The target is a bacterial protein containing an HxlR-type helix-turn-helix (HTH) domain. The site spans a strand, a short loop and the helix that follows, along with a neighboring strand and a loop from earlier in the chain.

Target sequence: MRDIFTMTGDRWSMPVIRALDEGPVRFTALMQAVEGISHRMLTRTLRSLQRDGLVGRTSYPESPPRVEYELTELGQTLSEPVRAFIAWTQLHQAEIEESRQQFDGVR

Starting binder, a 125-residue nanobody: QVQLVESGGGLVQTGGSLRLSCAASGRTSSLNRMGWFRQAPGKEREFVSSISLRYGLIFYANSVKGRFTISRDNAKNTVYLQMNSLKAEDTAVYYCAASTTNLSSYYNEGRYDYWGQGTQVTVSS

Computed backbone of the complex, before any changes:
Amino acid sequence: MRDIFTMTGDRWSMPVIRALDEGPVRFTALMQAVEGISHRMLTRTLRSLQRDGLVGRTSYPESPPRVEYELTELGQTLSEPVRAFIAWTQLHQAEIEESRQQFDGVR
Amino acid sequence: QVQLVESGGGLVQTGGSLRLSCAASGRTSSLNRMGWFRQAPGKEREFVSSISLRYGLIFYANSVKGRFTISRDNAKNTVYLQMNSLKAEDTAVYYCAASTTNLSSYYNEGRYDYWGQGTQVTVSS
């Protein structure tokens, strides 16, 4: 329970979940879909989401192997809440930043 | 170890309705999802609809949204597909499928471990 409410310590989890709402995605395509994420951060985030049972990794026997990531059914139950939270944040970011500046007394 | 039996197919006129049923038997406790696929003559099998047995997640192919409704009977391992406003394009063999995977790629037939024999749906003018 606490890990969901402390997702600010793992800033990439929600953007990665959103990027997977439409189905399986390869690693490099995820890097393109999640603006600003590094290879190392995406690797760490996917591992964490896999550990939590929200994301699955599938390796297809090709040469070289093709690897895709996708939401589990449990992970899919988070798609709408995550989308809504990201949308809310984007809509109100400027208002929140203004409030922070007023609180901090910046002039 | 899972058997799927479809029923309810038949001949219907354009604009008509049919209700398909799929009964699952055997070691059904391992199933996570059931769904419907269809195959028209000369075409590849395509996704129609699915329902998550644990989470109740429901998905539809765009071509059937608003016309088809998937549902299930929790007391029975039975899934239904109510098909309304049928069109000639809906003519196909409809297959029930079931999956043990916890992955959400509901449209990928390779994720489904068990398949029914198929039931013919024919829509005529």

Residues are numbered sequentially along each chain, not by an antibody scheme. All structures and outcomes here are computed, and none is measured. Each variant makes one change to the binder and is compared with the best design so far.

## Variant 1: L103K

Q: The binder's Leu103, in CDR3, packs against the target's Glu70. If we introduce L103K, should we expect the binder to improve?

A: No, expect a large decline. The variant cannot be placed on the target with confidence, so there are no new contacts to interpret. Lysine might seem a natural partner for glutamate, but the position may need leucine's nonpolar packing.

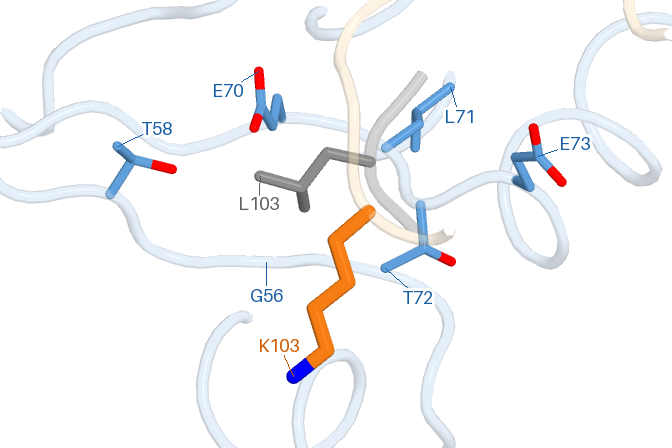
L103K near the target's Glu70, with the old side chain gray, the new one orange and target residues blue, as in all close-ups. Throughout, dashed lines are the polar contacts of just the one model drawn; only those that persist from model to model count as bonds in the text.

## Variant 2: F59S

Q: Phe59, in CDR2, rests against the target's Gln76. Is F59S predicted to sacrifice binding strength?

A: No, predicted strength improves, and F59S is carried forward. Ser59 makes no consistent contact with the target, so the contacts do not explain the gain. Perhaps the ring was a poor neighbor for the polar glutamine.

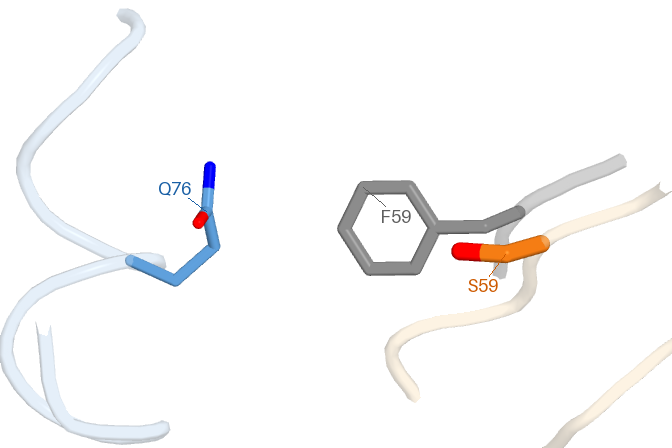
F59S beside the target's Gln76.

## Variant 3: L103Y

Q: Leu103 now lies against the target's Gly56 as well as Glu70. Where does L103Y stand relative to the best design so far?

A: Behind it in predicted binding. Tyr103 keeps that packing, reaches the target's Thr72 and hydrogen-bonds to the backbone of Arg57, but the binder's Arg111 loses its hydrogen bond to the target's Tyr60. The larger ring may gain its contacts at a cost to the loop's fit.

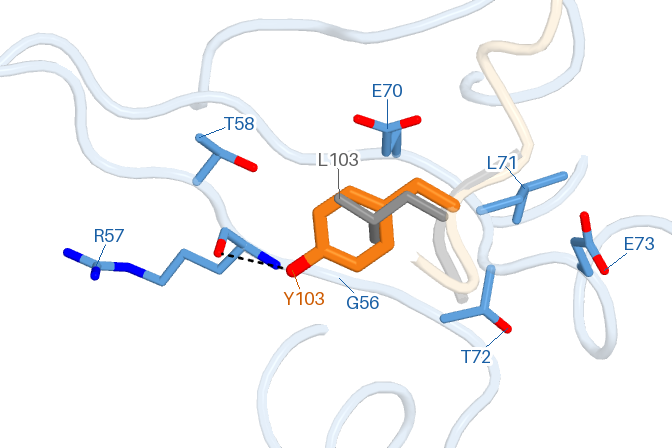
L103Y among the target's Gly56, Arg57, Glu70 and Thr72.

## Variant 4: R111S

Q: Arg111, in CDR3, forms a salt bridge with the target's Glu70 and hydrogen-bonds to Thr58 and Tyr60. What is the verdict on R111S?

A: Unfavorable, with much weaker predicted binding. Ser111 has no lasting contact with the target, and new packing of the binder's Leu103 on the target's Thr72 does not compensate. Serine probably lacks both the reach and the charge needed here.

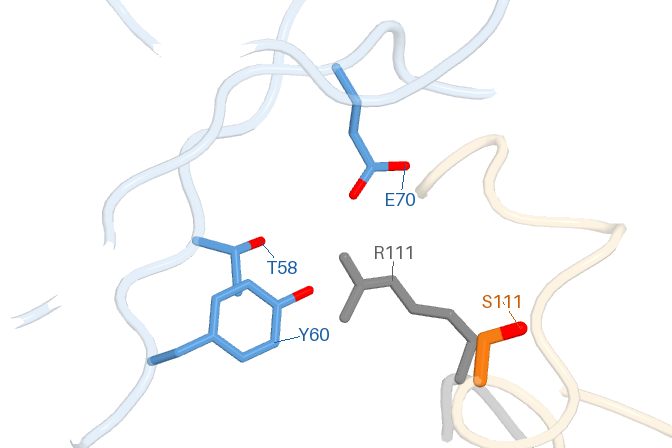
R111S opposite the target's Thr58, Tyr60 and Glu70.

## Variant 5: S52D

Q: Ser52, in CDR2, hydrogen-bonds to the target's Glu73. Is S52D likely to strengthen, weaken or preserve binding?

A: It weakens binding greatly, by this estimate, and no reliable bound arrangement emerges. Aspartate replaces a hydrogen-bond donor with a negative charge, which would be expected to repel the glutamate.

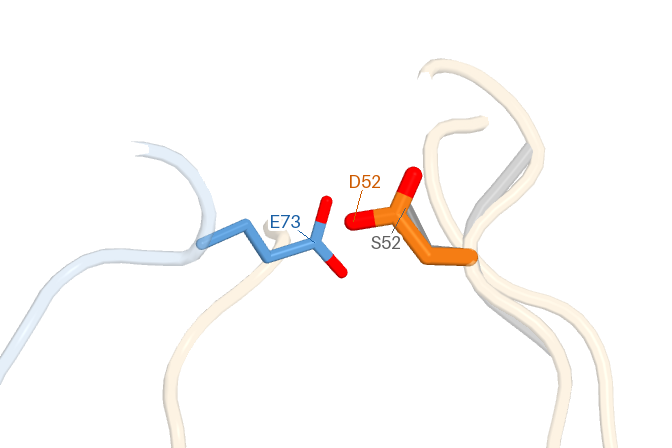
S52D near the target's Glu73, with the variant overlaid on the earlier design's pose.

## Variant 6: S105K

Q: Ser105, in CDR3, hydrogen-bonds to the target's Glu70 through both backbone and side chain. Does S105K make the binder bind better?

A: No, it is predicted to bind far worse. Lys105 keeps the backbone bond and packs on the target's Pro24, but loses the side-chain bond and forms no salt bridge. The binder's Arg111 also loses its bond to the target's Thr58. A short hydroxyl side chain seems better placed to meet Glu70.

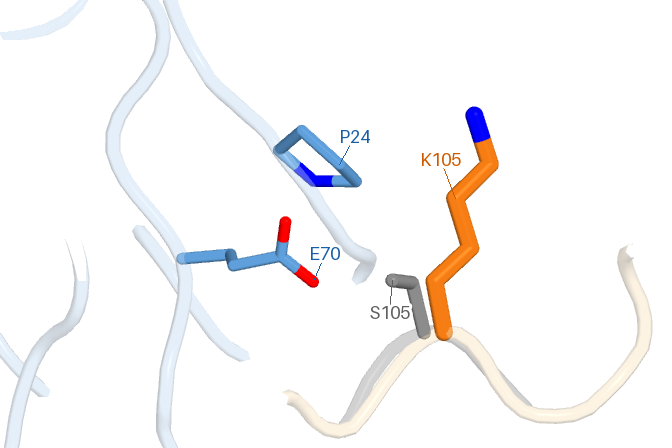
S105K with the target's Pro24 and Glu70.

## Variant 7: Y107W

Q: Tyr107, in CDR3, only grazes the target's Glu22, Gly23 and Pro24. Should we expect Y107W to improve the binder?

A: Yes, improvement is expected, and Y107W joins F59S in the best design so far. Trp107 packs on the target's Gly23 and Pro24, whose exposed backbone and proline ring plausibly suit a broad, flat indole. The binder also gains packing of Arg33 on the target's Glu73 and a hydrogen bond from its Ser104 backbone to the target's Glu70.

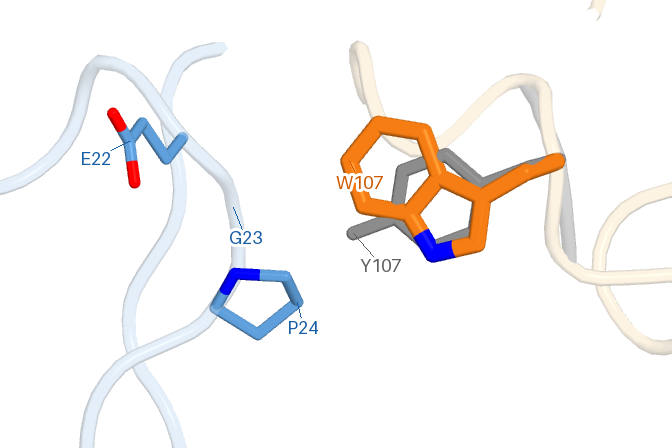
Y107W at the target's Glu22, Gly23 and Pro24.

## Variant 8: L103H

Q: Leu103 packs on the target's Gly56 and Glu70. Does L103H cost binding strength?

A: Yes, a great deal of predicted strength is lost. His103 merely brushes the target from Glu70 to Glu73. The binder's Asn102 trades its backbone-to-backbone bond with the target's Glu73 for a side-chain bond, and the binder's Ser104 loses its backbone bond to Glu70. The binder's Arg33 swaps packing on Glu73 for a bond to the target's Gln76, while Trp107 picks up the target's Glu22. This suggests that the loop settles differently without leucine.

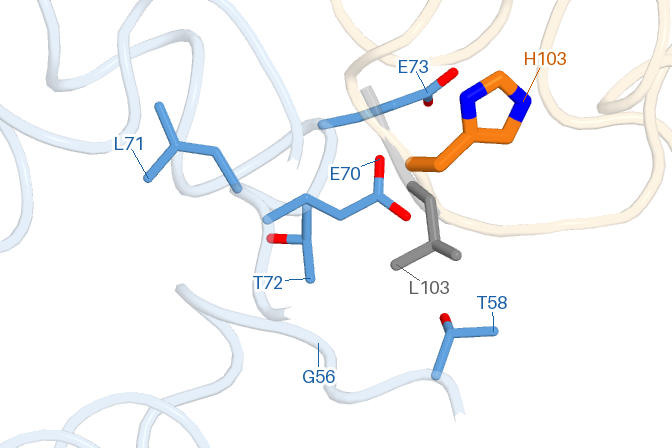
L103H near the target's Gly56 and Glu70 to Glu73.

## Variant 9: L103S

Q: L103S puts a small polar residue where leucine meets the target's Gly56 and Glu70. How does it compare with the best design so far?

A: It falls behind in predicted binding. Ser103 hydrogen-bonds to the target's Glu70, but the packing is gone and the surrounding contacts shift just as with histidine. The new bond apparently cannot replace leucine's fit.

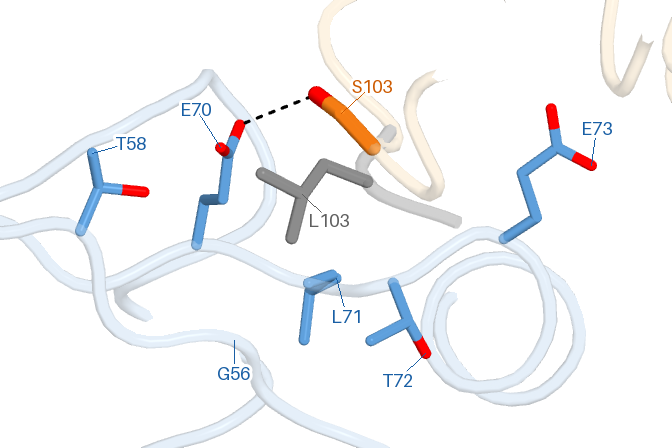
L103S with the target's Gly56 and Glu70.

## Variant 10: R33K

Q: Arg33, in CDR1, packs on the target's Glu73 and forms a salt bridge with it. What is the verdict on R33K?

A: Indifferent, with no real change predicted, so arginine stays. Lys33 loses the packing but keeps the salt bridge, suggesting that charge matters more here than exact shape.

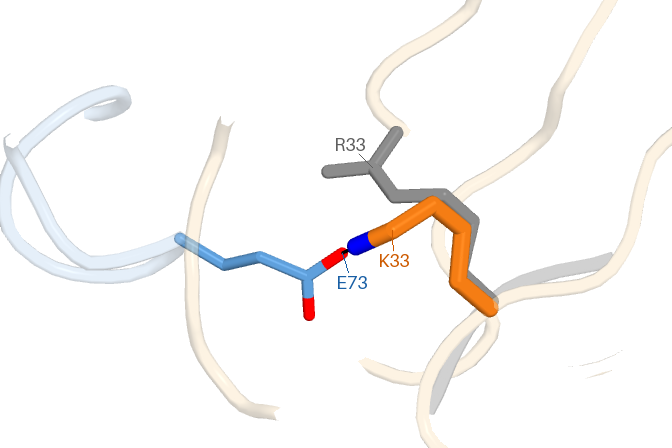
R33K facing the target's Glu73.

## Variant 11: R111L

Q: In the best design so far, Arg111 engages the target through its salt bridge with Glu70. Would R111L strengthen, weaken or preserve binding?

A: It weakens binding, by this estimate. Leu111 finds no stable contact, and the binder's Arg33 stops packing on the target's Glu73. Nonpolar bulk seems no substitute for the charge pair.

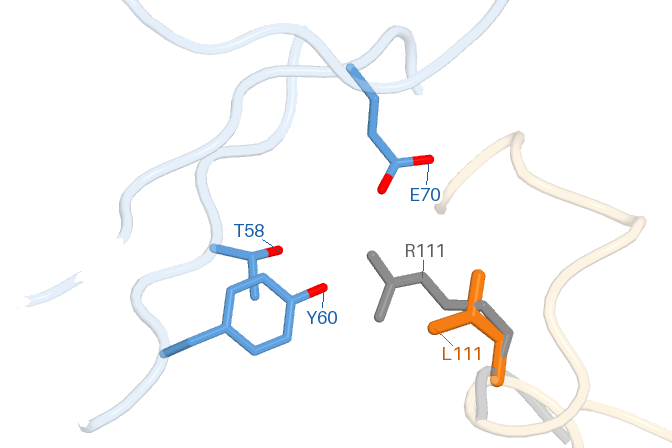
R111L opposite the target's Thr58, Tyr60 and Glu70.

## Variant 12: W107F

Q: Trp107 lies against the target's Gly23 and Pro24. Does W107F give better binding?

A: No, predicted binding is worse. Phe107 only skims Pro24, and the binder's Arg33 loses its packing on the target's Glu73. Like tyrosine, phenylalanine appears too small to cover this loop.

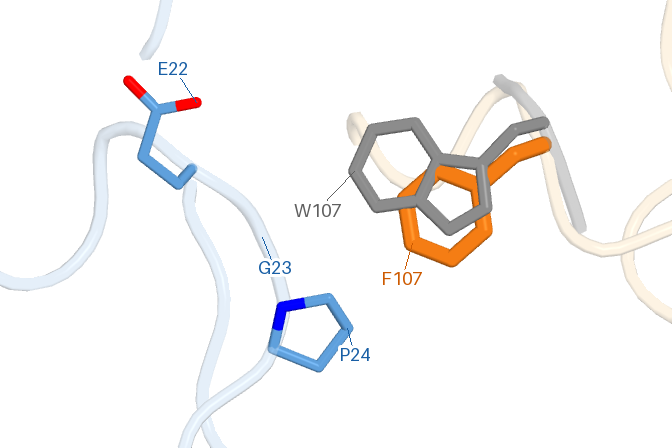
W107F at the target's Glu22, Gly23 and Pro24.

## Variant 13: L103F

Q: L103F keeps a nonpolar side chain where leucine packs on the target's Gly56 and Glu70. Should we expect an improvement?

A: No, expect a steep decline. Phe103 packs on the same residues, but the binder loses the Ser104 backbone bond to Glu70 and the Arg33 packing on the target's Glu73. A rigid ring may seat the loop less well, though these contacts hardly explain so large a drop.

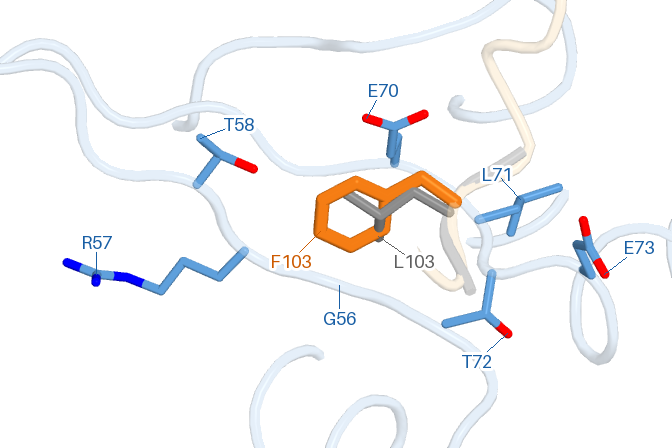
L103F among the target's Gly56, Arg57 and Glu70.

## Variant 14: L103D

Q: L103D puts an acidic residue in place of the leucine touching the target's Gly56 and Glu70. Is binding strength sacrificed?

A: Yes, predicted strength falls sharply. Asp103 loses Gly56 and presses its negative charge close to that of Glu70, while nearby contacts rearrange as with histidine and serine. Repulsion probably adds to the cost of removing leucine.

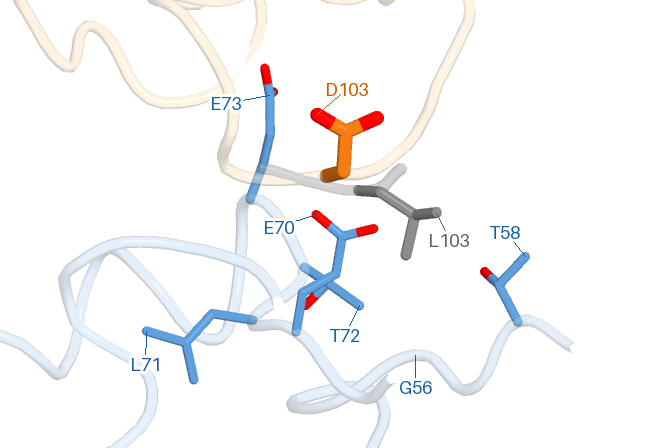
L103D with the target's Gly56 and Glu70.

## Variant 15: Y55K

Q: Tyr55, in CDR2, packs on Glu73, Leu74 and Thr77 of the target's helix. Where does Y55K stand against the best design so far?

A: Far behind in predicted binding, with no trustworthy model of the complex. Lysine could in principle pair with Glu73, but its narrow, flexible chain probably cannot cover this partly nonpolar surface as the ring does.

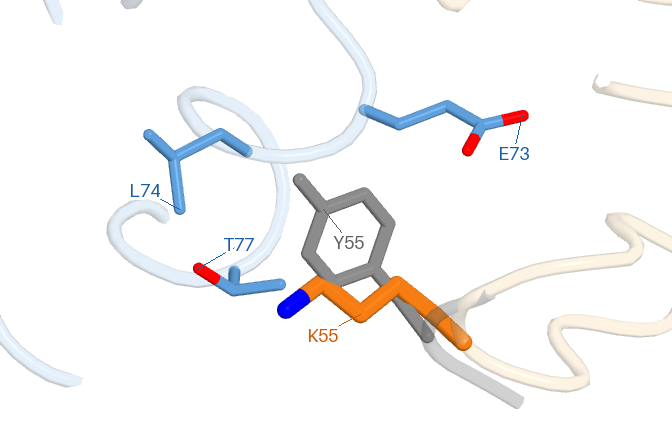
Y55K near the target's Glu73, Leu74 and Thr77.

## Variant 16: L103T

Q: L103T offers a shorter, branched side chain where leucine meets the target's Gly56 and Glu70. What is the verdict?

A: Unfavorable, with predicted binding much weaker. Like serine, Thr103 exchanges the packing for a hydrogen bond to Glu70, with the same shifts around it. Leucine's fit again seems worth more than a polar bond, but the contacts do not show why threonine fares worse than serine.

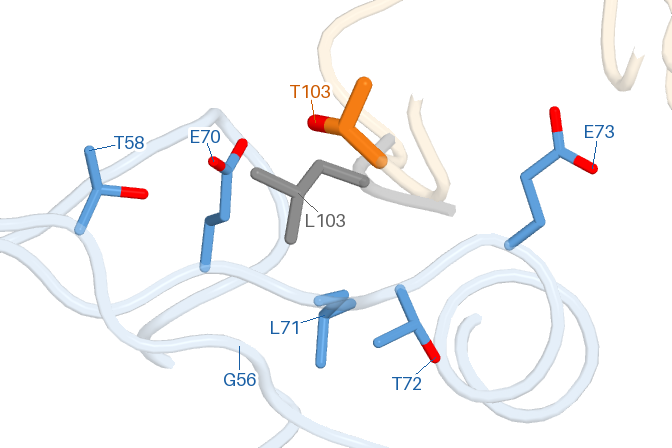
L103T with the target's Gly56 and Glu70.

## Variant 17: S104K

Q: Ser104, in CDR3, hydrogen-bonds to the target's Glu70, Gln76 and Leu71 backbone, and packs on Leu71 and Gln76. Would S104K strengthen, weaken or preserve binding?

A: It weakens binding, by this estimate. Lys104 keeps its packing and its backbone pairing with Leu71, and reaches the backbone of the target's Asp21. However, the hydroxyl's bonds to Leu71 and Gln76 disappear, as do the backbone bond to Glu70 and the binder's Arg33 packing on the target's Glu73. Lysine likely overshoots partners that serine meets at close range.

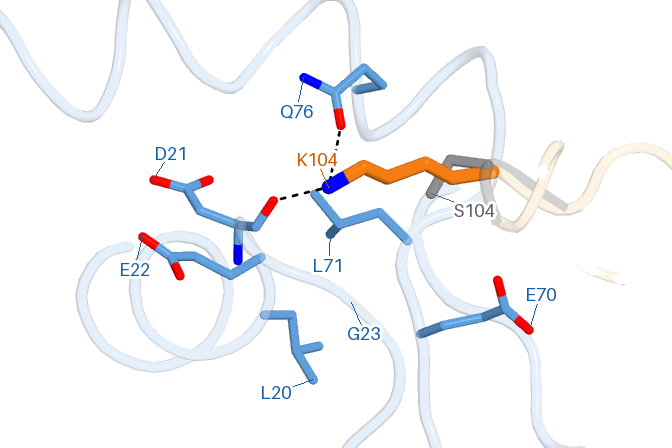
S104K among the target's Asp21, Glu70, Leu71 and Gln76.

## Variant 18: R111T

Q: Arg111 pairs with the charge of the target's Glu70. Does R111T make binding better?

A: No, it is predicted to be far worse. Thr111 holds no consistent contact, and the binder also loses the Ser104 backbone bond to Glu70 and the Arg33 packing on the target's Glu73. As with serine and leucine, the missing salt bridge is the likely cause.

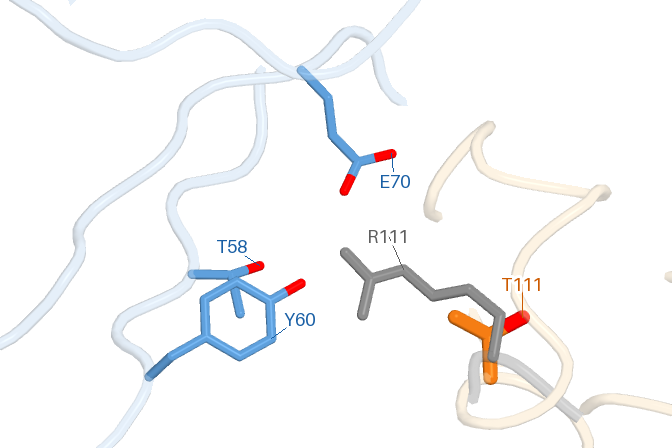
R111T opposite the target's Thr58, Tyr60 and Glu70.

## Variant 19: N108I

Q: Asn108, in CDR3, has only a glancing contact with the target's Tyr60. If we introduce N108I, should we expect the binder to improve?

A: Yes, improvement is expected, and N108I is kept. Ile108 just grazes the target's Pro24, and the binder's Arg33 loses its packing on the target's Glu73, so the contacts do not account for the gain. Isoleucine may help shape the loop beside Trp107.

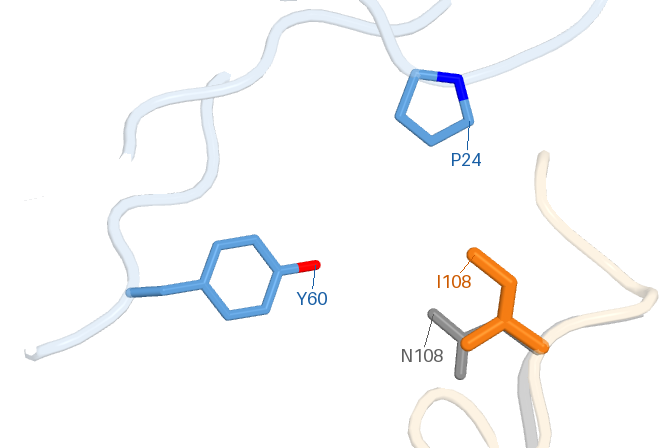
N108I near the target's Pro24 and Tyr60.

## The design and its target

The best design overall carries F59S, Y107W and N108I. It is predicted to bind far better than the starting nanobody, with moderate confidence in the modelled interface.

Its sequence: QVQLVESGGGLVQTGGSLRLSCAASGRTSSLNRMGWFRQAPGKEREFVSSISLRYGLISYANSVKGRFTISRDNAKNTVYLQMNSLKAEDTAVYYCAASTTNLSSYWIEGRYDYWGQGTQVTVSS

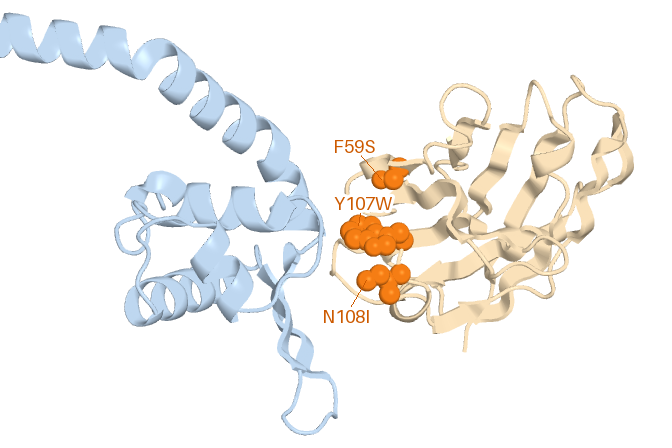
The whole complex, with the target pale blue, the binder pale orange and the changed side chains as orange spheres.

The predictions favor a binder organized around the target's Glu70 and Glu73. For Glu70, they favor the long, positive Arg111 and the hydroxyl of Ser105. For Glu73, they favor Ser52 and a positive charge at binder position 33, where arginine and lysine do about equally well. Between these glutamates, the binder's Asn102 and Ser104 pair with the target's backbone, and serine suits position 104 better than lysine.

For packing, the predictions favor the binder's Leu103 against the target's Gly56 and Glu70, ahead of every aromatic, polar or charged replacement tried. They also favor Tyr55 on the target's helix and tryptophan at binder position 107 over the target's Gly23 and Pro24. At the binder's edges, serine at 59 and isoleucine at 108 are preferred, for less clear reasons.

They argue against acidic residues beside either glutamate, against removing Arg111, and against adding lysine at binder positions 55, 103, 104 or 105 simply because the site is acidic.